Researcher: One histidine on this target is reached from both helices of the binder. The target is a DUF4142 domain-containing protein from Pseudomonas, and the binder is an 87-residue minibinder.

Target sequence: MSRHFTPRGAMLWLLLFFATPLLAAPKVDPQTFVEQAVAARVADIQAAQLALRQSQSADVKTFAQQVIDHHPRENADLQAFARSRTVEVPADEDLLAQAEAELRELAGDNFDALYADWQMRRYENSLALYTDAAEQGDEELQAFARAKLPVLKHHLQMARMLTRAHPLS

Starting binder: SSEEIRRLRRQLREVADAIRWLLRVLRFVREESSDSSDDSSFDSFSEDEREFIEELLRELRSNRREFERLLREFRRAVARDRAEEAA

The two are predicted to dock like this:
């Protein structure tokens, strides 16, 4: 007799009770932000170094060199922020392994178009990450991310202009 | 030779395209700053933006130097080709 009580009734009650829509946007914590930001920059540098070796196009090489030249300042600022927040930066070997995986998309016959599109998408992702941090982070993270938005927007526009010069067919 | 001249002409076009691309980027950066309702003078840029602009200017100078180098090489190749035809 009592073996016919179905947990589906209780689970449906729990799902309805817990299925109330969450109105708050996800928060960005400093540890996750630093992990993602540092990993993105390592992959950007590895891809730019590959572009200097493989591309025959002066504009692609020029773009790649600028990415590399900007890296020391970006890295120093991220490291300083991580220290001020007592946030750990991922180990170099883990960052390089992740970058290698992400660079597999650049294998192909039309390197210049693949690289331009890949880099544009990554600056779009970085802009989204930093914008979310500027809106949903704590006070220090909001200030750090907001200060970096103008240059990220410039980088994204550079990548968009490169994509127009080297379109995916 | 004809092949050398064609190669140098292609390389000159590539570097010229990179210079034009850099100049368009620099123009866009100045215009974007104006649209944010502040004076777009260099003094109103953040330190990060100034460094970014200086990086672009270094690349522009590098490409201009390469263009001048290739142009000299091209002129020498054309002169050699004309001398061979006259011989």
């Amino acid at each position: 007799m009592s073996r016919h009580f179905t947990p589906r009734g209780a689970m449906l009650w729990l799902l309805l009770f817990f299925a109330t829509p969450l109105l708050a946007a996800p928060k960005v914590d400093p540890q996750t932000f630093v992990e993602q930001a540092v990993a993105a920059r390592v992959a950007d540098i590895q891809a730019a170094q590959l572009a200097l070796r493989q591309s025959q196009s002066a504009d692609v090489k020029t773009f790649a060199q600028q990415v590399i030249d900007h890296h020391p300042r970006e890295n120093a600022d991220l490291q300083a922020f991580a220290r001020s927040r007592t946030v750990e930066v991922p180990a170099d070997e883990d960052l390089l392994a992740q970058a290698e995986a992400e660079l597999r998309e650049l294998a192909g016959d039309n390197f210049d178009a693949l690289y331009a599109d890949w880099q544009m998408r990554r600056y779009e992702n970085s802009l989204a990450l930093y914008t979310d941090a500027a809106e949903q982070g704590d006070e220090e993270l909001q200030a750090f991310a907001r200060a970096k938005l103008p240059v990220l927007k410039h980088h994204l526009q550079m990548a968009r202009m490169l994509t127009r010069a080297h379109p995916l067919s | 030779s004809s092949e050398e001249i064609r190669r140098l002409r292609r390389q000159l076009r590539e570097v010229a395209d990179a210079i034009r691309w850099l100049l368009r980027v620099l123009r866009f950066v100045r215009e974007e700053s104006s649209d944010s309702s502040d004076d777009s003078s260099f003094d109103s840029f953040s330190e990060d933006e100034r460094e970014f602009i200086e990086e672009l200017l270094r690349e522009l100078r590098s490409n201009r130097r390469e263009f001048e180098r290739l142009l000299r090489e091209f002129r020498r190749a054309v002169a050699r080709d004309r001398a061979e035809e006259a011989a």

What surrounds that histidine?

Modeller: The target's H154 lies on a mostly helical surface, with a hydrophobic patch formed by F63, M158, M161 and L162 and charged residues such as D59, D69, R73 and K148. The binder's E32, in helix 1, and E49, in helix 2, hydrogen-bond to H154, while its V29 and F52 rest against it. All structures and outcomes here are computed, and none comes from a binding measurement.

Researcher: What does W21F+F28Y do in helix 1?

Modeller: This mutant is predicted to bind more tightly and becomes the best design so far. The binder's F21 keeps the tryptophan's contacts with the hydrophobic patch and adds the target's D59. Its Y28 still lies against the target's Q157 and now reaches M161. Both rings may fit better, but their contributions cannot be separated.

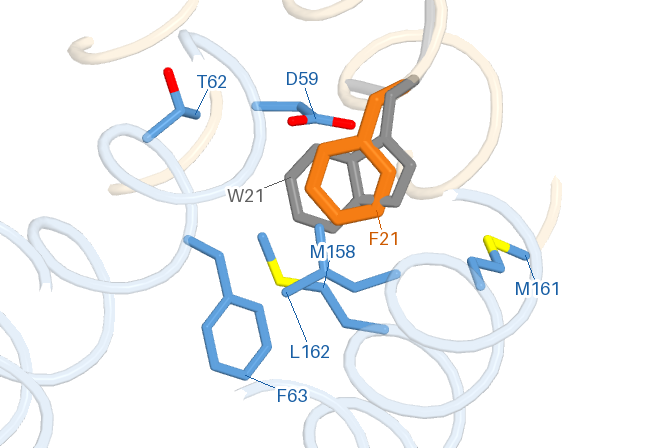
W21F near the target's F63, M158, M161 and L162, with the old side chain gray, the new one orange and target residues blue. Dashes in these pictures mark polar contacts in a single prediction; the discussion ignores those that don't recur across predictions.

Researcher: With those carried forward, what about D48E+F52L in helix 2?

Modeller: The predicted effect is negative. The binder's F52 touches the target's Q66, V151, H154, H155 and M158, whereas leucine reaches only V151 and H154. Its E48 keeps the aspartate's salt bridge to the target's K148 but loses the one to R73. Either loss could matter.

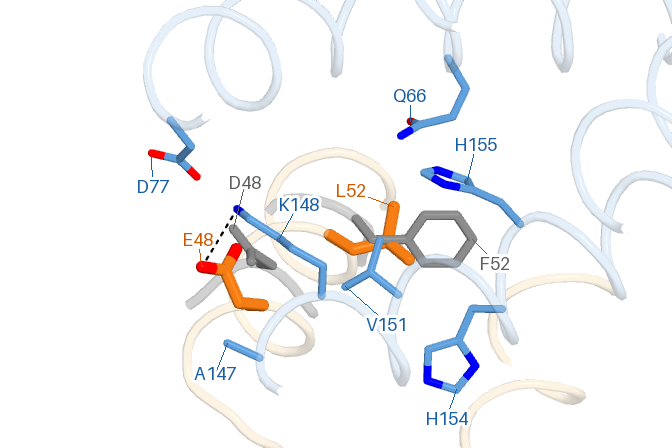
D48E+F52L among the target's K148, V151, H154 and H155.

Researcher: And A18K+D48R?

Modeller: It is strongly disfavored by the calculation, which finds no reliable binding arrangement. The binder's small A18 sits against the target's A58 and D59, where lysine may lack room. Arginine at binder position 48 would put a positive charge beside the target's R73 and K148, likely turning attraction into repulsion.

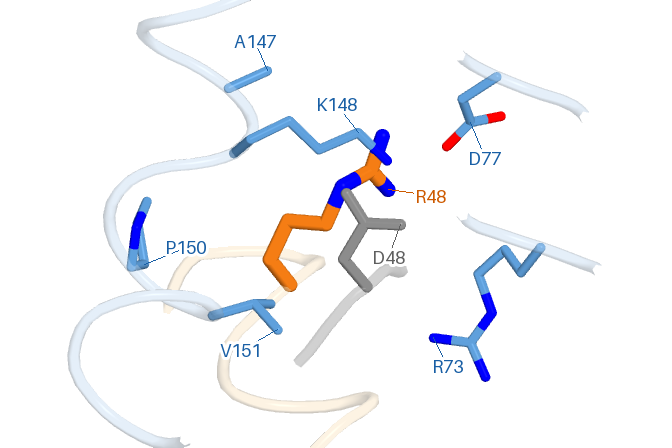
D48R with the target's R73, D77 and K148.

Researcher: How does V25F+E55P fare?

Modeller: It is predicted to bind more weakly. The binder's F25 adds the target's H154 and Q157 to valine's contacts with M158 and M161. However, its E55 hydrogen-bonds to the target's Q66 and H70, and proline merely grazes Q66. Proline also tends to disrupt helices, so these costs may outweigh any gain from the ring.

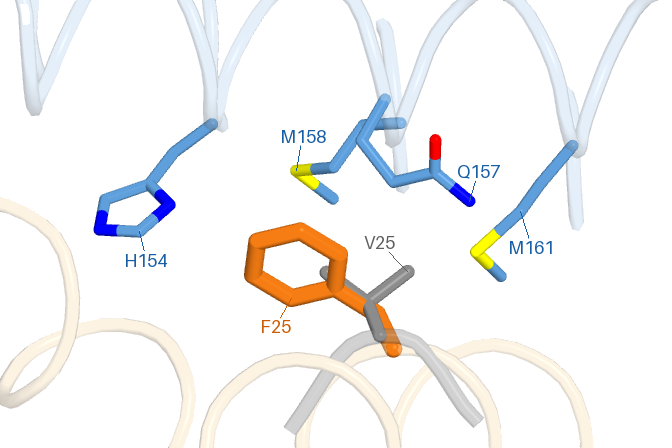
V25F beside the target's H154, Q157, M158 and M161.

Researcher: What happens with Y28F+F52R?

Modeller: The predicted effect is strongly negative, and the binder's placement becomes uncertain. Y28F restores the starting residue, which is compatible with a docked binder, so suspicion falls on F52R. It puts a charge where a nonpolar ring lies against the target's V151 and M158.

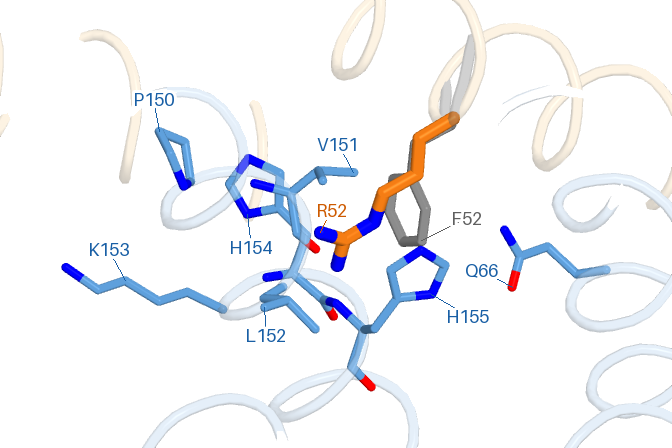
F52R overlaid on the earlier design's pose, near the target's Q66, V151, H154 and H155.

Researcher: What about L22F+F52G?

Modeller: This mutant is predicted to bind much more weakly, and it docks differently. The binder's residue 22 leaves the target's T62 for Q66, H154 and M158, all former partners of its F52. Glycine only brushes the target's H154 and Q157. The new ring may be filling the vacated space at the expense of the original fit.

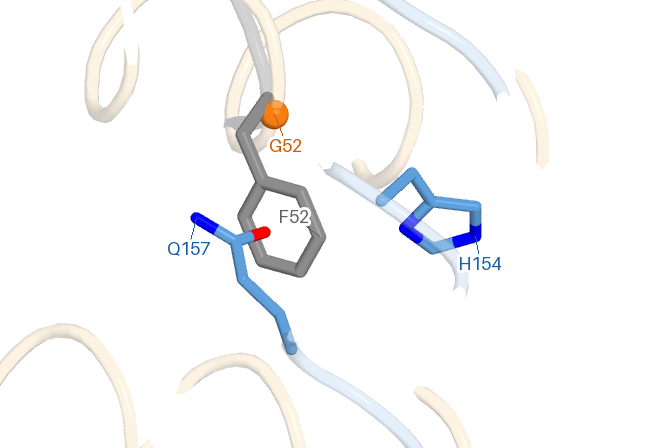
F52G with the target's H154 and Q157, the old binder overlaid on the new pose.

Researcher: How does E32Y+D48E+E59Y compare?

Modeller: The calculation disfavors it. The binder's Y32 rests on the target's H154 in place of a hydrogen bond. Its E48 keeps the salt bridge to K148, loses R73 and lies near the target's acidic E74 and D77. Its Y59 gives up the target's T62 and Q65 to touch Q66 and hydrogen-bond to D69, while its F52 loses Q66. The tyrosine may be disturbing its neighbors.

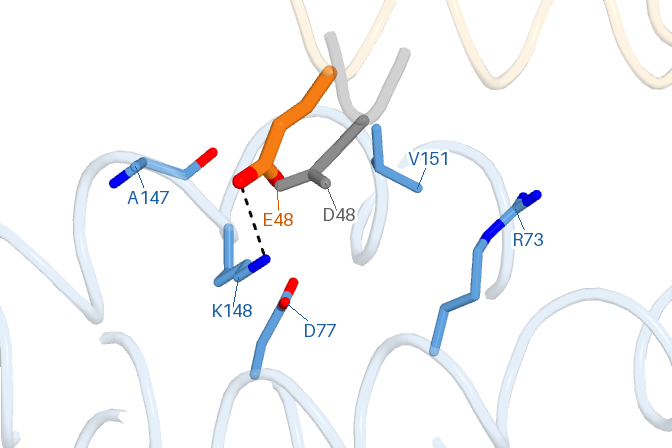
D48E near the target's R73, D77 and K148.

Researcher: And E51D+F52Y?

Modeller: Predicted binding is far weaker. The binder's shorter D51 retains the salt bridge to the target's R73 but no longer lies along that side chain. Its Y52 keeps the target's V151, H154 and H155 while losing Q66 and M158. The added hydroxyl may stop the ring from seating fully, though E51D could share the cost.

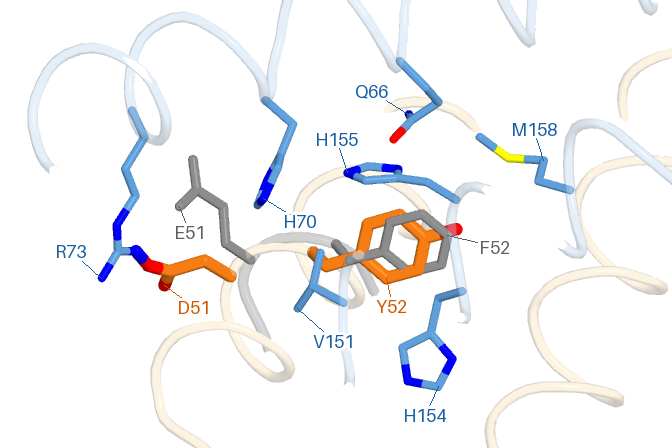
E51D+F52Y with the target's Q66, R73, H154 and M158.

Researcher: What does E14S+E32Y+D48E give?

Modeller: The predicted effect is positive, making this the best design so far. The binder's E14 sits near the target's like-charged D59, and serine replaces that pairing with a hydrogen bond to the backbone of A58. Its Y32 lies against the target's K153 and H154. Its E48 keeps K148 and V151, losing R73 but escaping D77. Two of these swaps also appear in the disfavored mutant with E59Y, which suggests that S14 helps, Y59 hurts, or both.

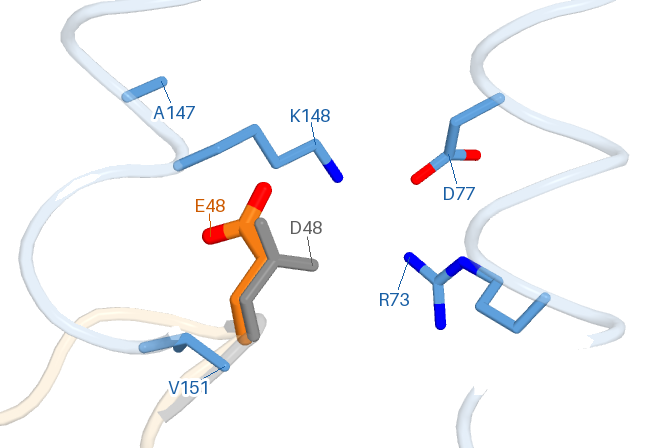
D48E beside the target's R73, K148 and V151.

Researcher: Building on those three swaps, what about V29I+E59Y?

Modeller: It is heavily disfavored by the calculation, with no dependable docking. The binder's V29 touches the target's H154, where isoleucine could be too bulky. Its E59 lies along the target's T62 and Q65, and a rigid ring may suit that spot poorly, even though it removes a like charge near D69.

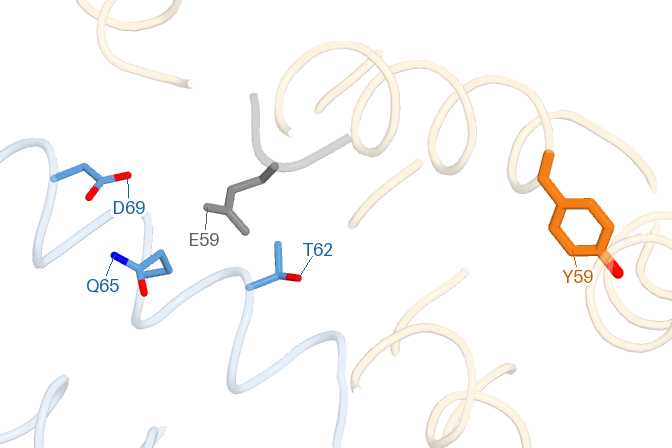
E59Y overlaid on the earlier design's pose, with the target's T62, Q65 and D69.

Researcher: And F52L+E59Y?

Modeller: This pair is predicted to bind much more weakly, and its position on the target is unresolved. The binder gives up both the ring touching the target's Q66, H154, H155 and M158 and the glutamate along T62 and Q65. This mutant alone cannot show which matters more.

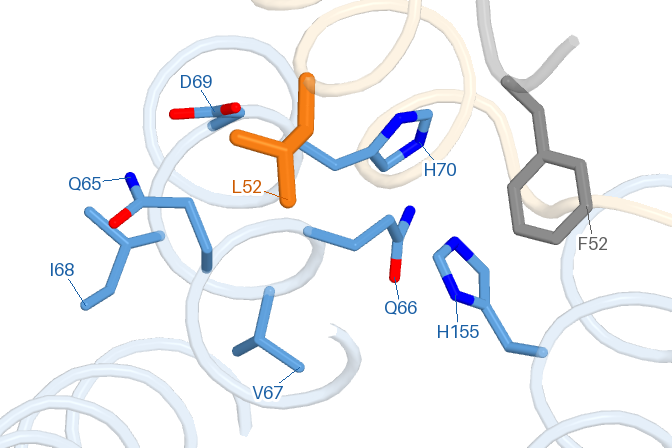
F52L overlaid on the earlier design's pose, near the target's Q66, H70 and H155.

Researcher: How about R24N+E59Y?

Modeller: The predicted effect is strongly negative, again without a trustworthy complex. The binder's R24 only skims the target's M161, so asparagine has little contact to lose. That points toward E59Y, although asparagine is also a poorer helix former than arginine.

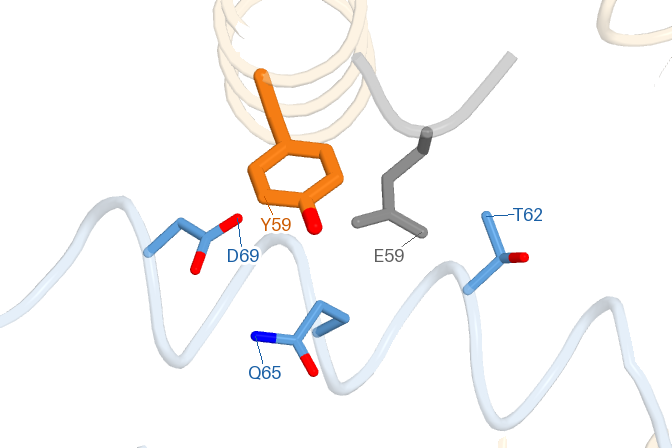
E59Y overlaid on the earlier design's pose, beside the target's T62, Q65 and D69.

Researcher: What does F52L+R64Q do?

Modeller: Predicted binding is about unchanged, and the best design so far stays. The binder's L52 holds the target's Q66 and H154 but loses H155 and M158. Binder position 64 has no lasting target contact with either side chain. Leucine therefore seems tolerable in this background, which makes E59Y the likelier problem in F52L+E59Y. The contacts do not explain why the smaller footprint costs so little.

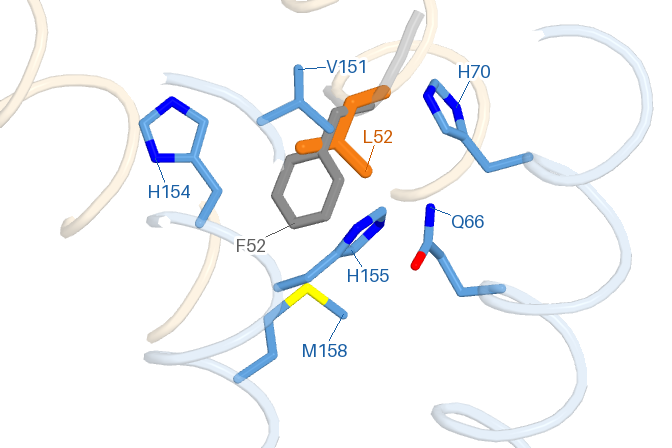
F52L among the target's Q66, H154, H155 and M158.

Researcher: What about E55N+E59Y+R82E?

Modeller: The calculation strongly disfavors it and cannot place the binder with confidence. The binder's R82 makes no regular contact with the target. Its N55 may be too short to keep glutamate's hydrogen bonds to the target's Q66 and H70, and E59Y alters the adjacent helical turn.

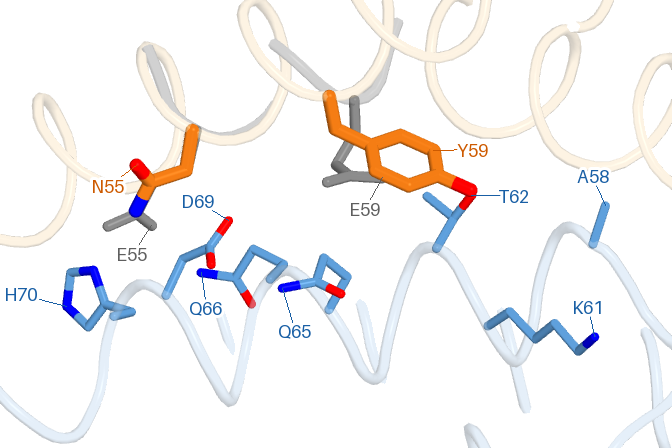
E55N+E59Y overlaid on the earlier design's pose, with the target's T62, Q66, D69 and H70.

Researcher: And E59Y+A79R?

Modeller: It is predicted to bind far more weakly, with no settled pose. The binder's A79 has no stable contact with the target, so the likelier cause is replacing the glutamate along the target's T62 and Q65. E59Y never appears alone, but every mutant carrying it is disfavored.

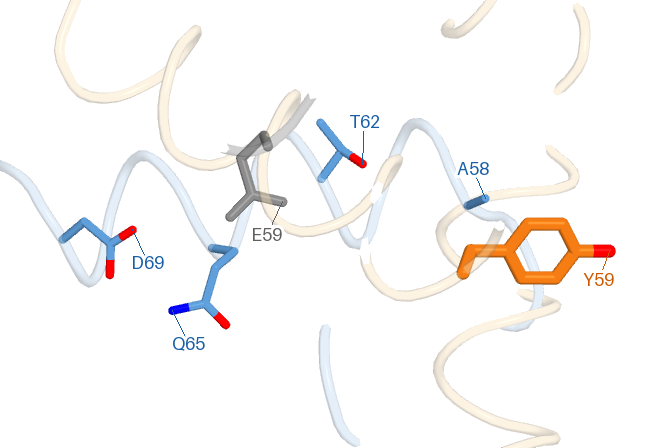
E59Y overlaid on the earlier design's pose, near the target's A58, T62, Q65 and D69.

Researcher: Which design comes out best overall?

Modeller: The one carrying E14S+W21F+F28Y+E32Y+D48E. It is predicted to bind more tightly than the start, and its interface is modelled with confidence.

Final binder: SSEEIRRLRRQLRSVADAIRFLLRVLRYVREYSSDSSDDSSFDSFSEEEREFIEELLRELRSNRREFERLLREFRRAVARDRAEEAA

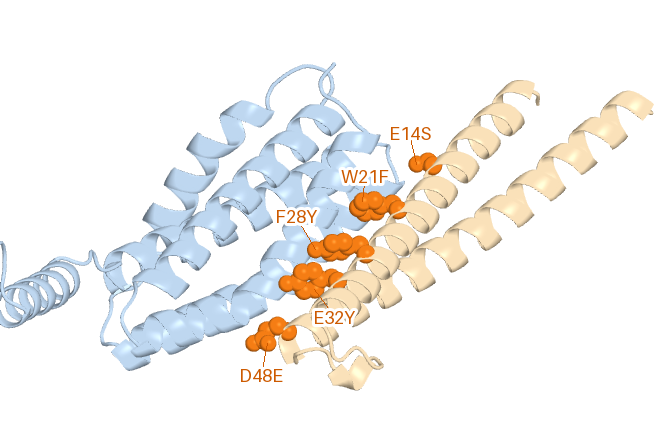
The final complex, with the target pale blue, the binder pale orange and the side chains that differ from the start as orange spheres.

Researcher: So what does this target want from a binder?

Modeller: In helix 1, the predictions favor aromatic side chains: F21 on the target's hydrophobic patch, Y28 along Q157 and M161, and Y32 against K153 and H154. Near the target's A58 and D59, they favor a design with small, uncharged S14 and A18. These preferences come from combined swaps, so individual credit is uncertain.

In helix 2, they favor a hydrophobic residue at 52 against the target's Q66 and H154, with phenylalanine reaching furthest and leucine tolerated in the final background. Around it, the binder's acidic residues find polar partners on the target: E48 with K148, E49 with H154, E51 with R73, and E55 with Q66 and H70.

The calculation disfavors mutants with arginine, glycine or tyrosine at binder position 52, positive charges at 18 and 48 together, or proline or asparagine at 55. It also repeatedly disfavors those with tyrosine at 59, so the predictions favor keeping glutamate there despite the target's nearby D69.